The target is small ribosomal subunit protein eS24 from Methanococcus aeolicus.

Target sequence: MEIKITSDRANPLLHRREVKFIANYDGTTPSVNEIKMKITAMLNADKSLTIVDSICQEYGNTESLGYVKIYDDEKSMNLFEKKSVLEKNKIEEAETTEEDGE

Starting minibinder sequence: SMSILKMYENRLYAAVEAKDRKAVLRAAREFKEQAKKYLKEEAWEELEEDIDAVVDEAIDKMEEEANNN

In silico complex, binder last:
């Protein structure tokens, strides 16, 4: 899986980086955990503060457009991020980790 | 001054933490009014966009919580 960052904007009042990217891959769409691991490694960011907001697969090809938010701290993440988005990220990350571990 | 704008920033966050839609809108308006007085147009426009994003995110989250129980 290859990731290309297309936008990287800081929002100091929301205490987060707003990152857009393109993922190129063979076969199945990358997991949330794989995306978080790659993004955090590329940007030297904290995985626990990184939220995958959306992944949109391009019609008819093997790439996806993605949106990731990287918060400065847990307080800001919990203050501004929707509970549904936080829960979805926990579930998707846990499911991928469970599959990898088993 | 920077300390004055920090005070208004803190008031906006307090309104968000209180989950009070009217307080958020009022605090955001007051913050913008003060920022316009102290910042050059370019910096004020950037800050205005950032304040609007805080309001939008806070209100969107409050509406979700109201719907979820």
């Amino acid at each position: 899986m290859e990731i290309k960052i297309t936008s990287d904007r800081a929002n100091p009042l929301l205490h987060r980086r707003e990152v857009k990217f393109i993922a190129n891959y063979d076969g199945t769409t990358p997991s949330v955990n794989e995306i978080k691991m790659k993004i955090t490694a590329m940007l030297n960011a904290d995985k626990s503060l990184t939220i995958v907001d959306s992944i949109c697969q391009e019609y008819g090809n093997t790439e996806s457009l993605g949106y990731v938010k990287i918060y400065d701290d847990e307080k800001s993440m919990n203050l501004f991020e929707k509970k549904s988005v936080l829960e979805k990220n926990k579930i998707e990350e846990a499911e991928t980790t469970e599959e990898d571990g088993e | 001054s920077m300390s004055i704008l920090k005070m208004y920033e803190n008031r906006l966050y307090a309104a968000v933490e209180a989950k009070d839609r009217k307080a958020v809108l009022r605090a955001a308006r007051e913050f913008k009014e003060q920022a316009k007085k102290y910042l050059k147009e370019e910096a004020w426009e950037e800050l205005e966009e950032d304040i609007d994003a805080v309001v939008d995110e806070a209100i969107d989250k409050m509406e979700e919580e109201a719907n979820n129980n």

All structures and shifts in binding described here are computed predictions, and none has been checked by experiment.

What does F31→Y do, at a spot in the binder's helix 2 that only grazes target L13?

It is predicted to strengthen binding slightly. Y31 stays at the fringe of target L13 and its added hydroxyl finds no partner on the target, so the contacts do not explain the gain. This mutant becomes the template, the best design so far, on which new changes are made.

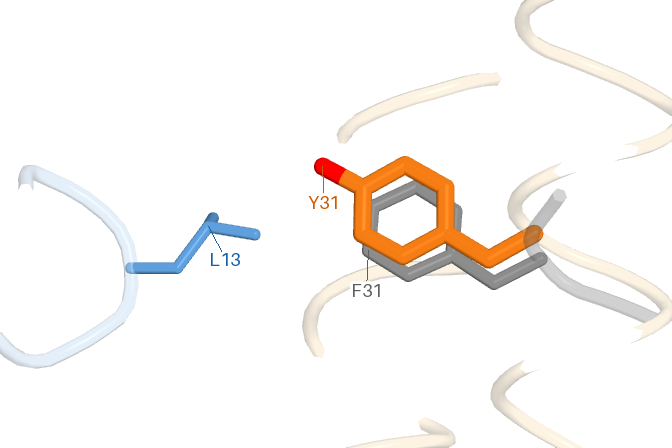
F31→Y beside target L13, with the old side chain in gray, the new one in orange and the target in blue. Each close-up shows one of several predicted models, with close polar atoms joined by dashes; the text counts only contacts that most of the models share.

What happens with E9→Q/E57→A, when E9 in binder helix 1 rests on target L13, and E57 in helix 3 touches target L14 and forms a salt bridge with R16?

Predicted binding is essentially unchanged, and the template stays. Q9 still meets target L13, while A57 gives up the salt bridge and touches target F80. Binder Y13 loses a hydrogen bond to target H15, and binder K61 loses some packing. Neither glutamate's charge appears essential.

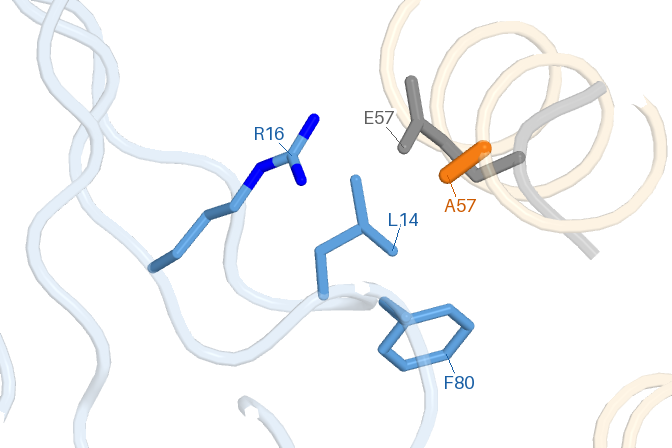
E57→A with target L14, R16 and F80.

How does E9→F/I51→D fare, given that binder E9 and I51, in helix 3, both lie against target L13?

The modelled interaction gets weaker, and the mutant is set aside. It cannot be placed reliably on the target, so its contacts are unknown. A charged aspartate beside a leucine is a plausible cause, though the bulky phenylalanine may contribute.

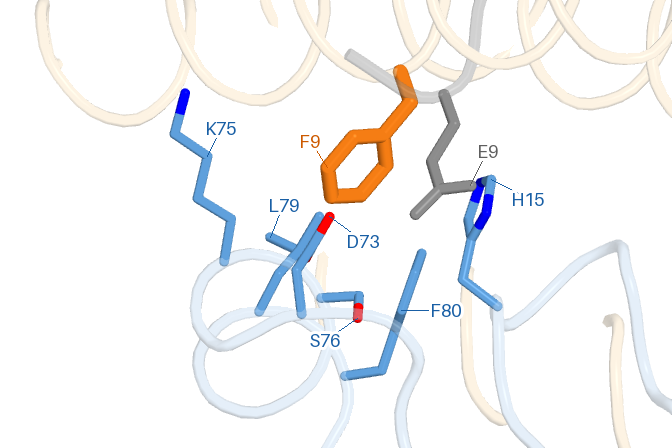
E9→F with target H15, D73, K75, S76, L79 and F80, the old binder overlaid on the new pose.

What about V16→K/K61→P? Binder V16, in helix 1, touches target L79. Binder K61, in helix 3, hydrogen-bonds to the backbone of target N78, L79 and E81 and lies along L79, F80 and E81.

Predicted binding is greatly reduced, and neither change is kept. No dependable pose emerges. Proline cannot supply lysine's hydrogen bonds and tends to disrupt a helix, while K16 puts a charge at a nonpolar contact, so either could be responsible.

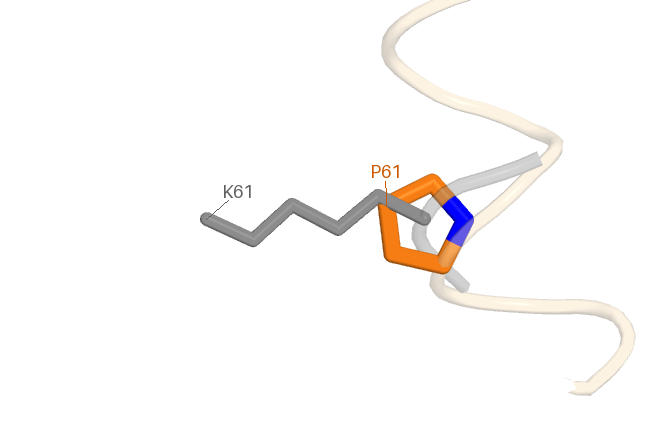
K61→P, the old binder overlaid on the new pose, with no target residue near enough to draw.

What comes of R21→P/L25→R, at binder helix 2 positions that have no lasting contact with the target?

The modelled interaction is about as strong as before, so the template stands. The new residues also stay clear of the target, which probably explains the tolerance. The bond from binder Y13 to target H15 and the packing of binder E17 on target L79 drop out at no evident cost.

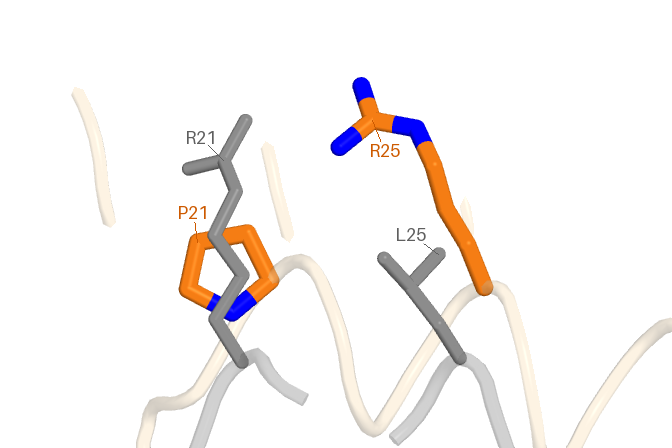
R21→P/L25→R, with no target residue near enough to draw.

And V16→I/R21→P, which enlarges the binder valine on target L79 and replaces an arginine outside the interface?

This pair is predicted to weaken binding and is dropped. I16 still touches target L79, but binder E17 no longer does, and the bonds from binder Y13 to target H15 and from binder K61 to the backbone of target E81 disappear. Since P21 is tolerated in the previous mutant, suspicion falls on isoleucine, whose extra carbon may shift its neighbors.

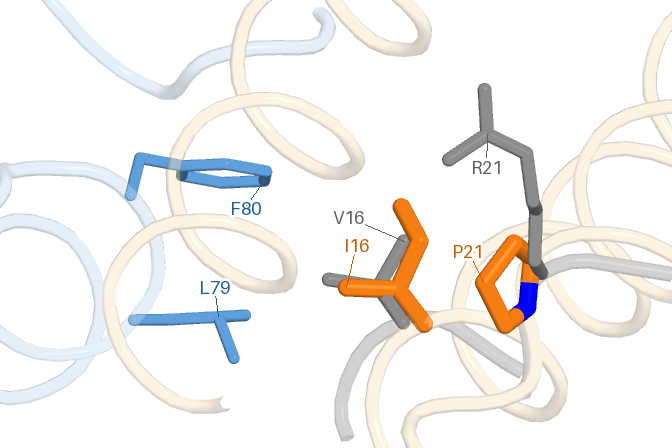
V16→I/R21→P with target L79 and F80.

What does K61→Y do alone, replacing the binder lysine that bonds to the backbone of target N78, L79 and E81?

The modelled interaction gets much weaker, with no trustworthy pose, and the template keeps K61. These target residues lie where a helix ends, and exposed backbone carbonyls at such a site suit a lysine's ammonium group. A rigid, neutral tyrosine probably cannot cap them in the same way.

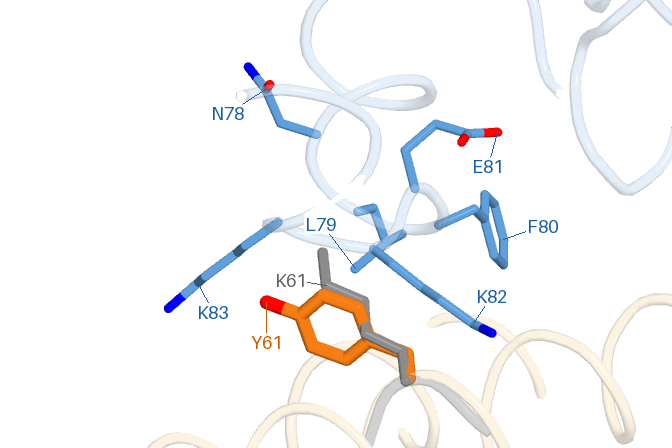
K61→Y with target N78, L79, F80, E81, K82 and K83.

How does the binder respond to V16→I/D60→Y, where V16 meets target L79, and D60 in helix 3 lies against target K82 in a salt bridge?

Predicted binding falls sharply, and the mutant is discarded. Its placement is too uncertain to show contacts. Tyrosine cannot form the salt bridge, a loss that may add to the suspected cost of I16.

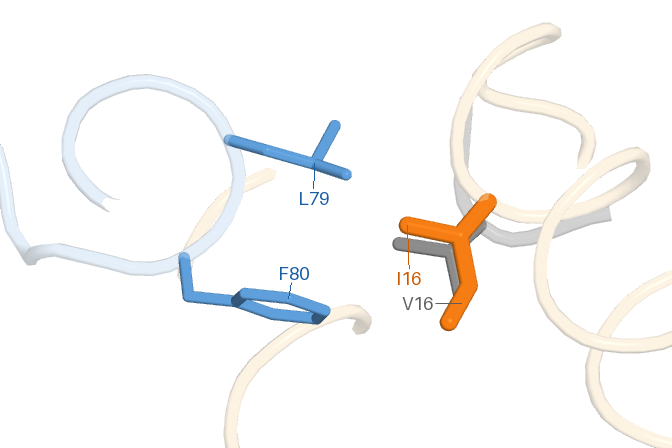
V16→I with target L79 and F80.

What is the effect of K6→R/Q34→L, in binder helices 1 and 2, where neither old residue steadily touches the target?

Predicted binding holds about level, and the template is retained. Neither new side chain engages the target, which fits that result. Elsewhere, binder V16 gains contact with target F80, binder E57 leaves target L14, and binder K61 sits near the like charge of target K83.

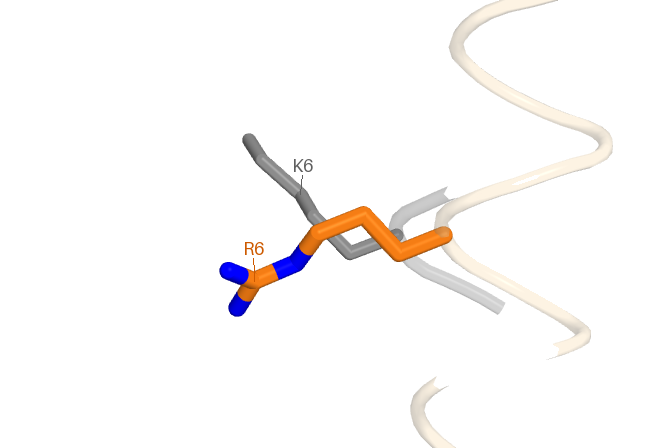
K6→R, with no target residue near enough to draw.

What about D50→N/V54→M in binder helix 3? D50 forms a salt bridge with target R9 and touches L13, while V54 sits against target L13, L14 and F80.

Predicted binding is improved, and this mutant becomes the template. N50 hydrogen-bonds to target R9 and N11 and rests against N11 and L13, while M54 keeps the valine's partners. Binder Y13 gains target L79 but loses its bond to H15, and binder E57 leaves target L14. An amide that both donates and accepts hydrogen bonds may suit this target strand, and flexible methionine may fill the nonpolar patch better, but their contributions cannot be separated here.

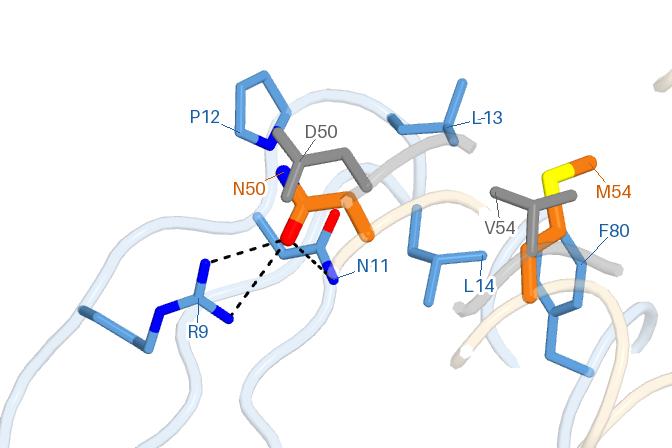
D50→N/V54→M with target R9, N11, P12, L13, L14 and F80.

What follows from E57→Q/K61→W? Binder E57 pairs with target R16 but lies near the like charge of E81, and binder K61 bonds to the backbone of target N78, L79 and E81.

The pair is predicted to weaken binding greatly and is not carried forward. Q57 hydrogen-bonds to target R16, K69 and the F80 backbone, but W61 retains only the E81 backbone bond and contact with K82. Binder Y13 and V16 shift off target L79, and binder N50 loses its bond to target N11. Removing the lysine probably outweighs anything glutamine adds, in line with K61→Y.

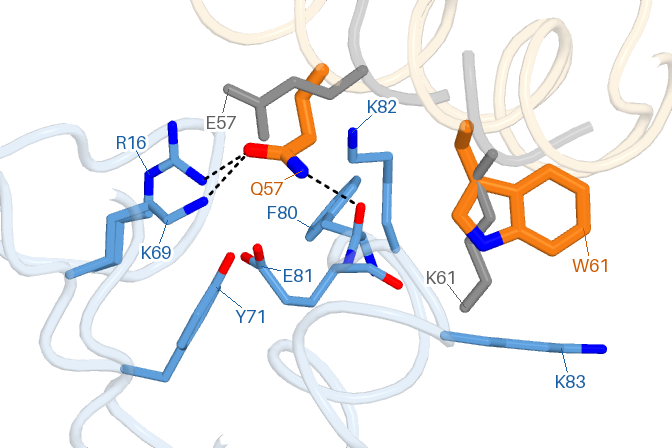
E57→Q/K61→W with target R16, K69, Y71, F80, E81, K82 and K83.

How does E64→L fare, when this glutamate in binder helix 3 touches target K82 and hydrogen-bonds to S84 and the K83 backbone?

Predicted binding is much reduced, so E64 stays. The mutant has no reliable pose. Target K83 and S84 begin a helix, where a carboxylate can accept bonds from a backbone amide and a serine hydroxyl. Leucine can accept neither, which likely explains the loss.

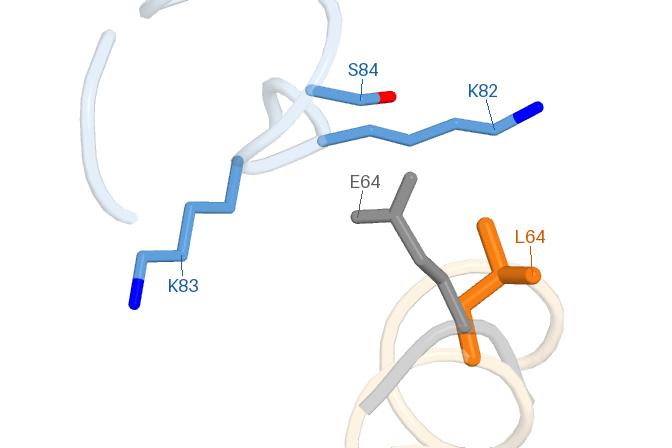
E64→L with target K82, K83 and S84.

What happens with E17→Y/E49→F, when E17 in binder helix 1 touches target L79, and E49 in helix 3 just brushes target R9?

The modelled interaction gets stronger, and both changes enter the template. Y17 keeps contact with target L79 and also lies against K75 and hydrogen-bonds to it, while F49 settles on target R9. Aromatic rings can cover the long side chains of lysine and arginine, so either or both may help by widening the interface.

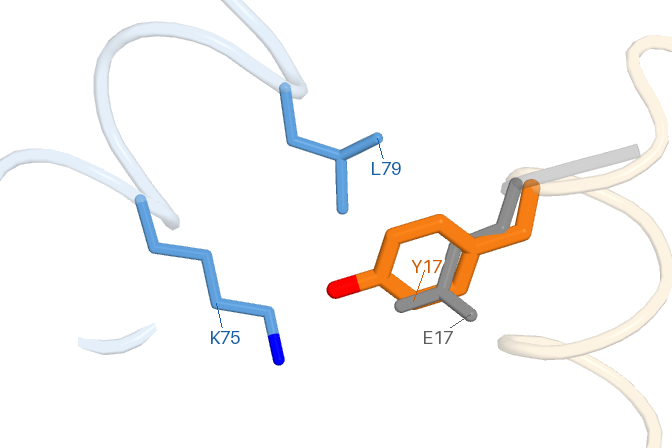
E17→Y with target K75 and L79.

What does I51→W/D60→W do, replacing the binder's isoleucine on target L13 and its aspartate paired with target K82?

It is predicted to weaken binding severely, and the template is left alone. No convincing pose is found. W51 may be too large for the space beside target L13, and W60 cannot make the salt bridge, so the blame could lie with either.

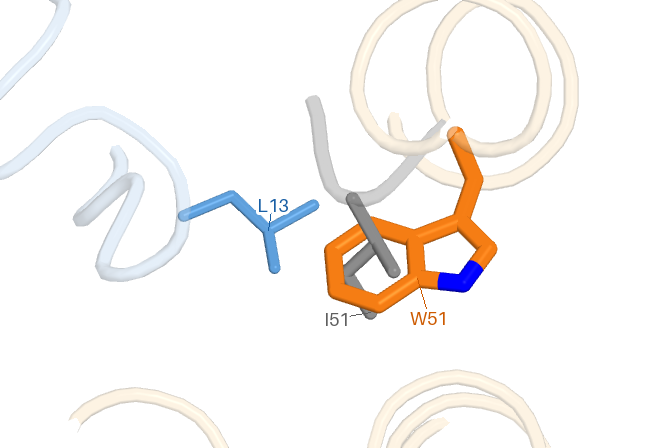
I51→W with target L13, the old binder overlaid on the new pose.

And V16→I/N50→D, where binder V16 touches target L79, and binder N50 hydrogen-bonds to target R9 and N11?

Predicted binding is reduced, so V16 and N50 remain. I16 still meets target L79. D50 regains the salt bridge with target R9 and bonds to N11, but sits near negatively charged target E18. Binder F49 loses target R9, and binder K61 loses its bond to the backbone of target L79. Charge repulsion may contribute, though I16 again coincides with a disturbed K61.

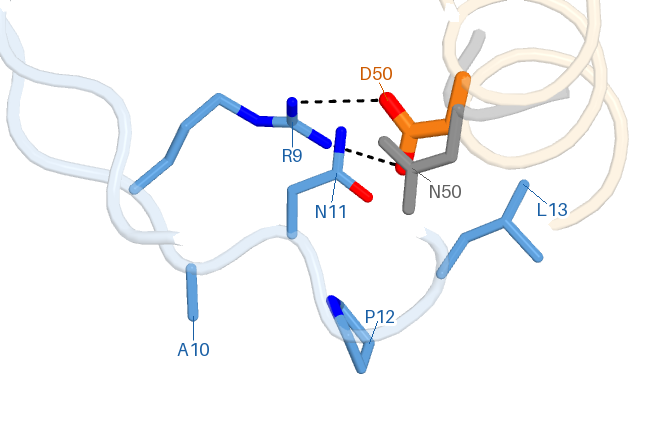
N50→D with target R9, A10, N11, P12 and L13.

What comes of S3→A/Y31→F, when S3 in binder helix 1 has no steady target partner and Y31 only skims target L13?

Predicted binding is about the same, and the template keeps S3 and Y31. A3 stays out of the interface, F31 rests on target L13, and binder K61 loses its packing against target L79. Together with the slight effect of F31→Y, this suggests that the hydroxyl matters little.

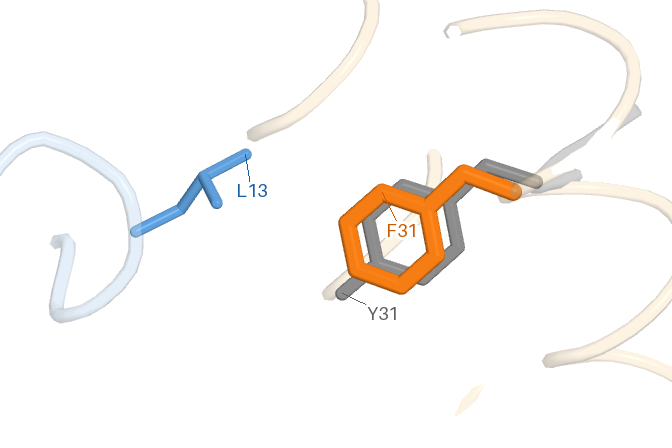
Y31→F beside target L13.

How does the binder respond to V16→W/K61→H, with V16 on target L79 and K61 bonded to the backbone of target N78, L79 and E81?

The modelled interaction gets far weaker, and the mutant is dropped. W16 touches target F80 instead of L79. H61 lies against target F80, E81 and K82 and bonds to the F80 backbone, but makes none of the lysine's hydrogen bonds. Other contacts rearrange, with binder M54 leaving target F80 and binder N50 losing its bond to target N11. The missing lysine is a likely cause, perhaps compounded by tryptophan's bulk.

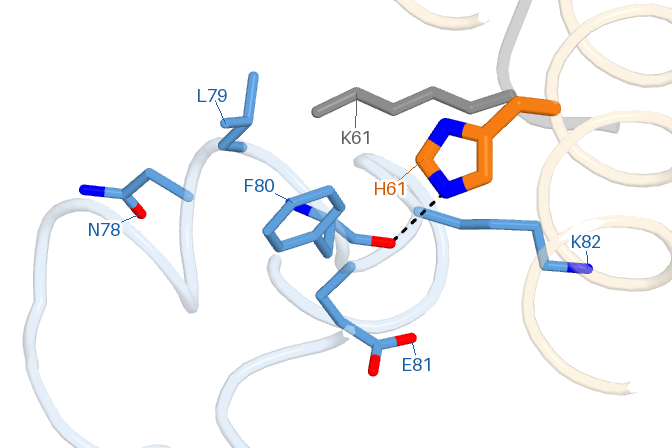
K61→H with target N78, L79, F80, E81 and K82.

What is the effect of Y13→T/V16→M in binder helix 1? Y13 hydrogen-bonds to the backbone of target L13 and covers L79 and F80, while binder V16 also touches L79.

Predicted binding drops steeply, and the template is unchanged. The pose is too doubtful to read. Threonine is probably too short to span the target's loop and helix as tyrosine does, and methionine may crowd position 16.

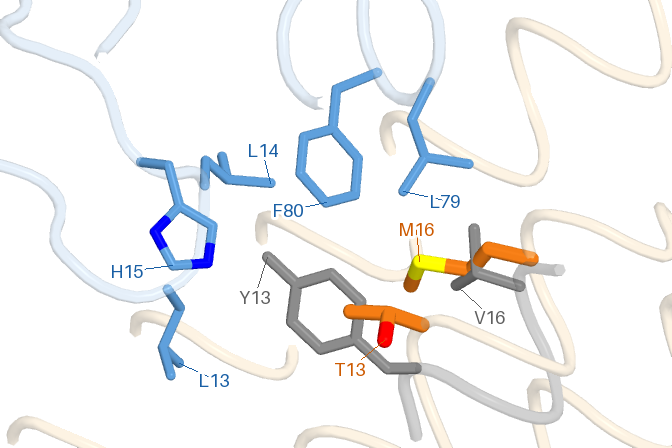
Y13→T/V16→M with target L13, L14, H15, L79 and F80.

Which design comes out best?

It is the template carrying F31→Y/D50→N/V54→M/E17→Y/E49→F. Its predicted binding is far better than that of the starting design, and its interface is modelled with moderate confidence.

Final sequence: SMSILKMYENRLYAAVYAKDRKAVLRAAREYKEQAKKYLKEEAWEELEFNIDAMVDEAIDKMEEEANNN

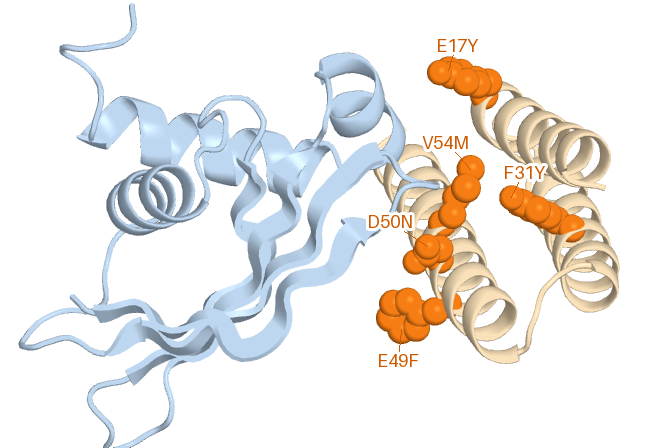
The whole final complex, with the target in pale blue, the binder in pale orange and the side chains that differ from the start as orange spheres.

What does this target want from a binder?

The predictions favor a nonpolar center against target L13, L14, L79 and F80, supplied by binder Y13, V16, I51 and M54, with the tyrosine also bonding to the target backbone. Beside it, they favor precise polar contacts: lysine at binder position 61 for the backbone of target N78, L79 and E81, and glutamate at 64 for target K83 and S84. These positions have the clearest support, since a lone change at either greatly reduces predicted binding. Binder D60, opposite target K82, also looks worth keeping, though it is only changed in pairs.

At the edges, the predictions favor a neutral amide at binder position 50 for target R9 and N11, and aromatic rings at 17 and 49 against target K75 and R9. These gains belong to pairs, N50 with M54 and Y17 with F49. Binder position 31 accepts phenylalanine or tyrosine, and the charges at 9 and 57 appear dispensable.

The predictions argue against replacing binder K61 or E64 and, less directly, against shortening Y13, putting charge or bulk at 51, or placing an aromatic ring at 60. Every mutant with a residue larger than valine at 16 is also predicted to bind more weakly, although each carries a second change.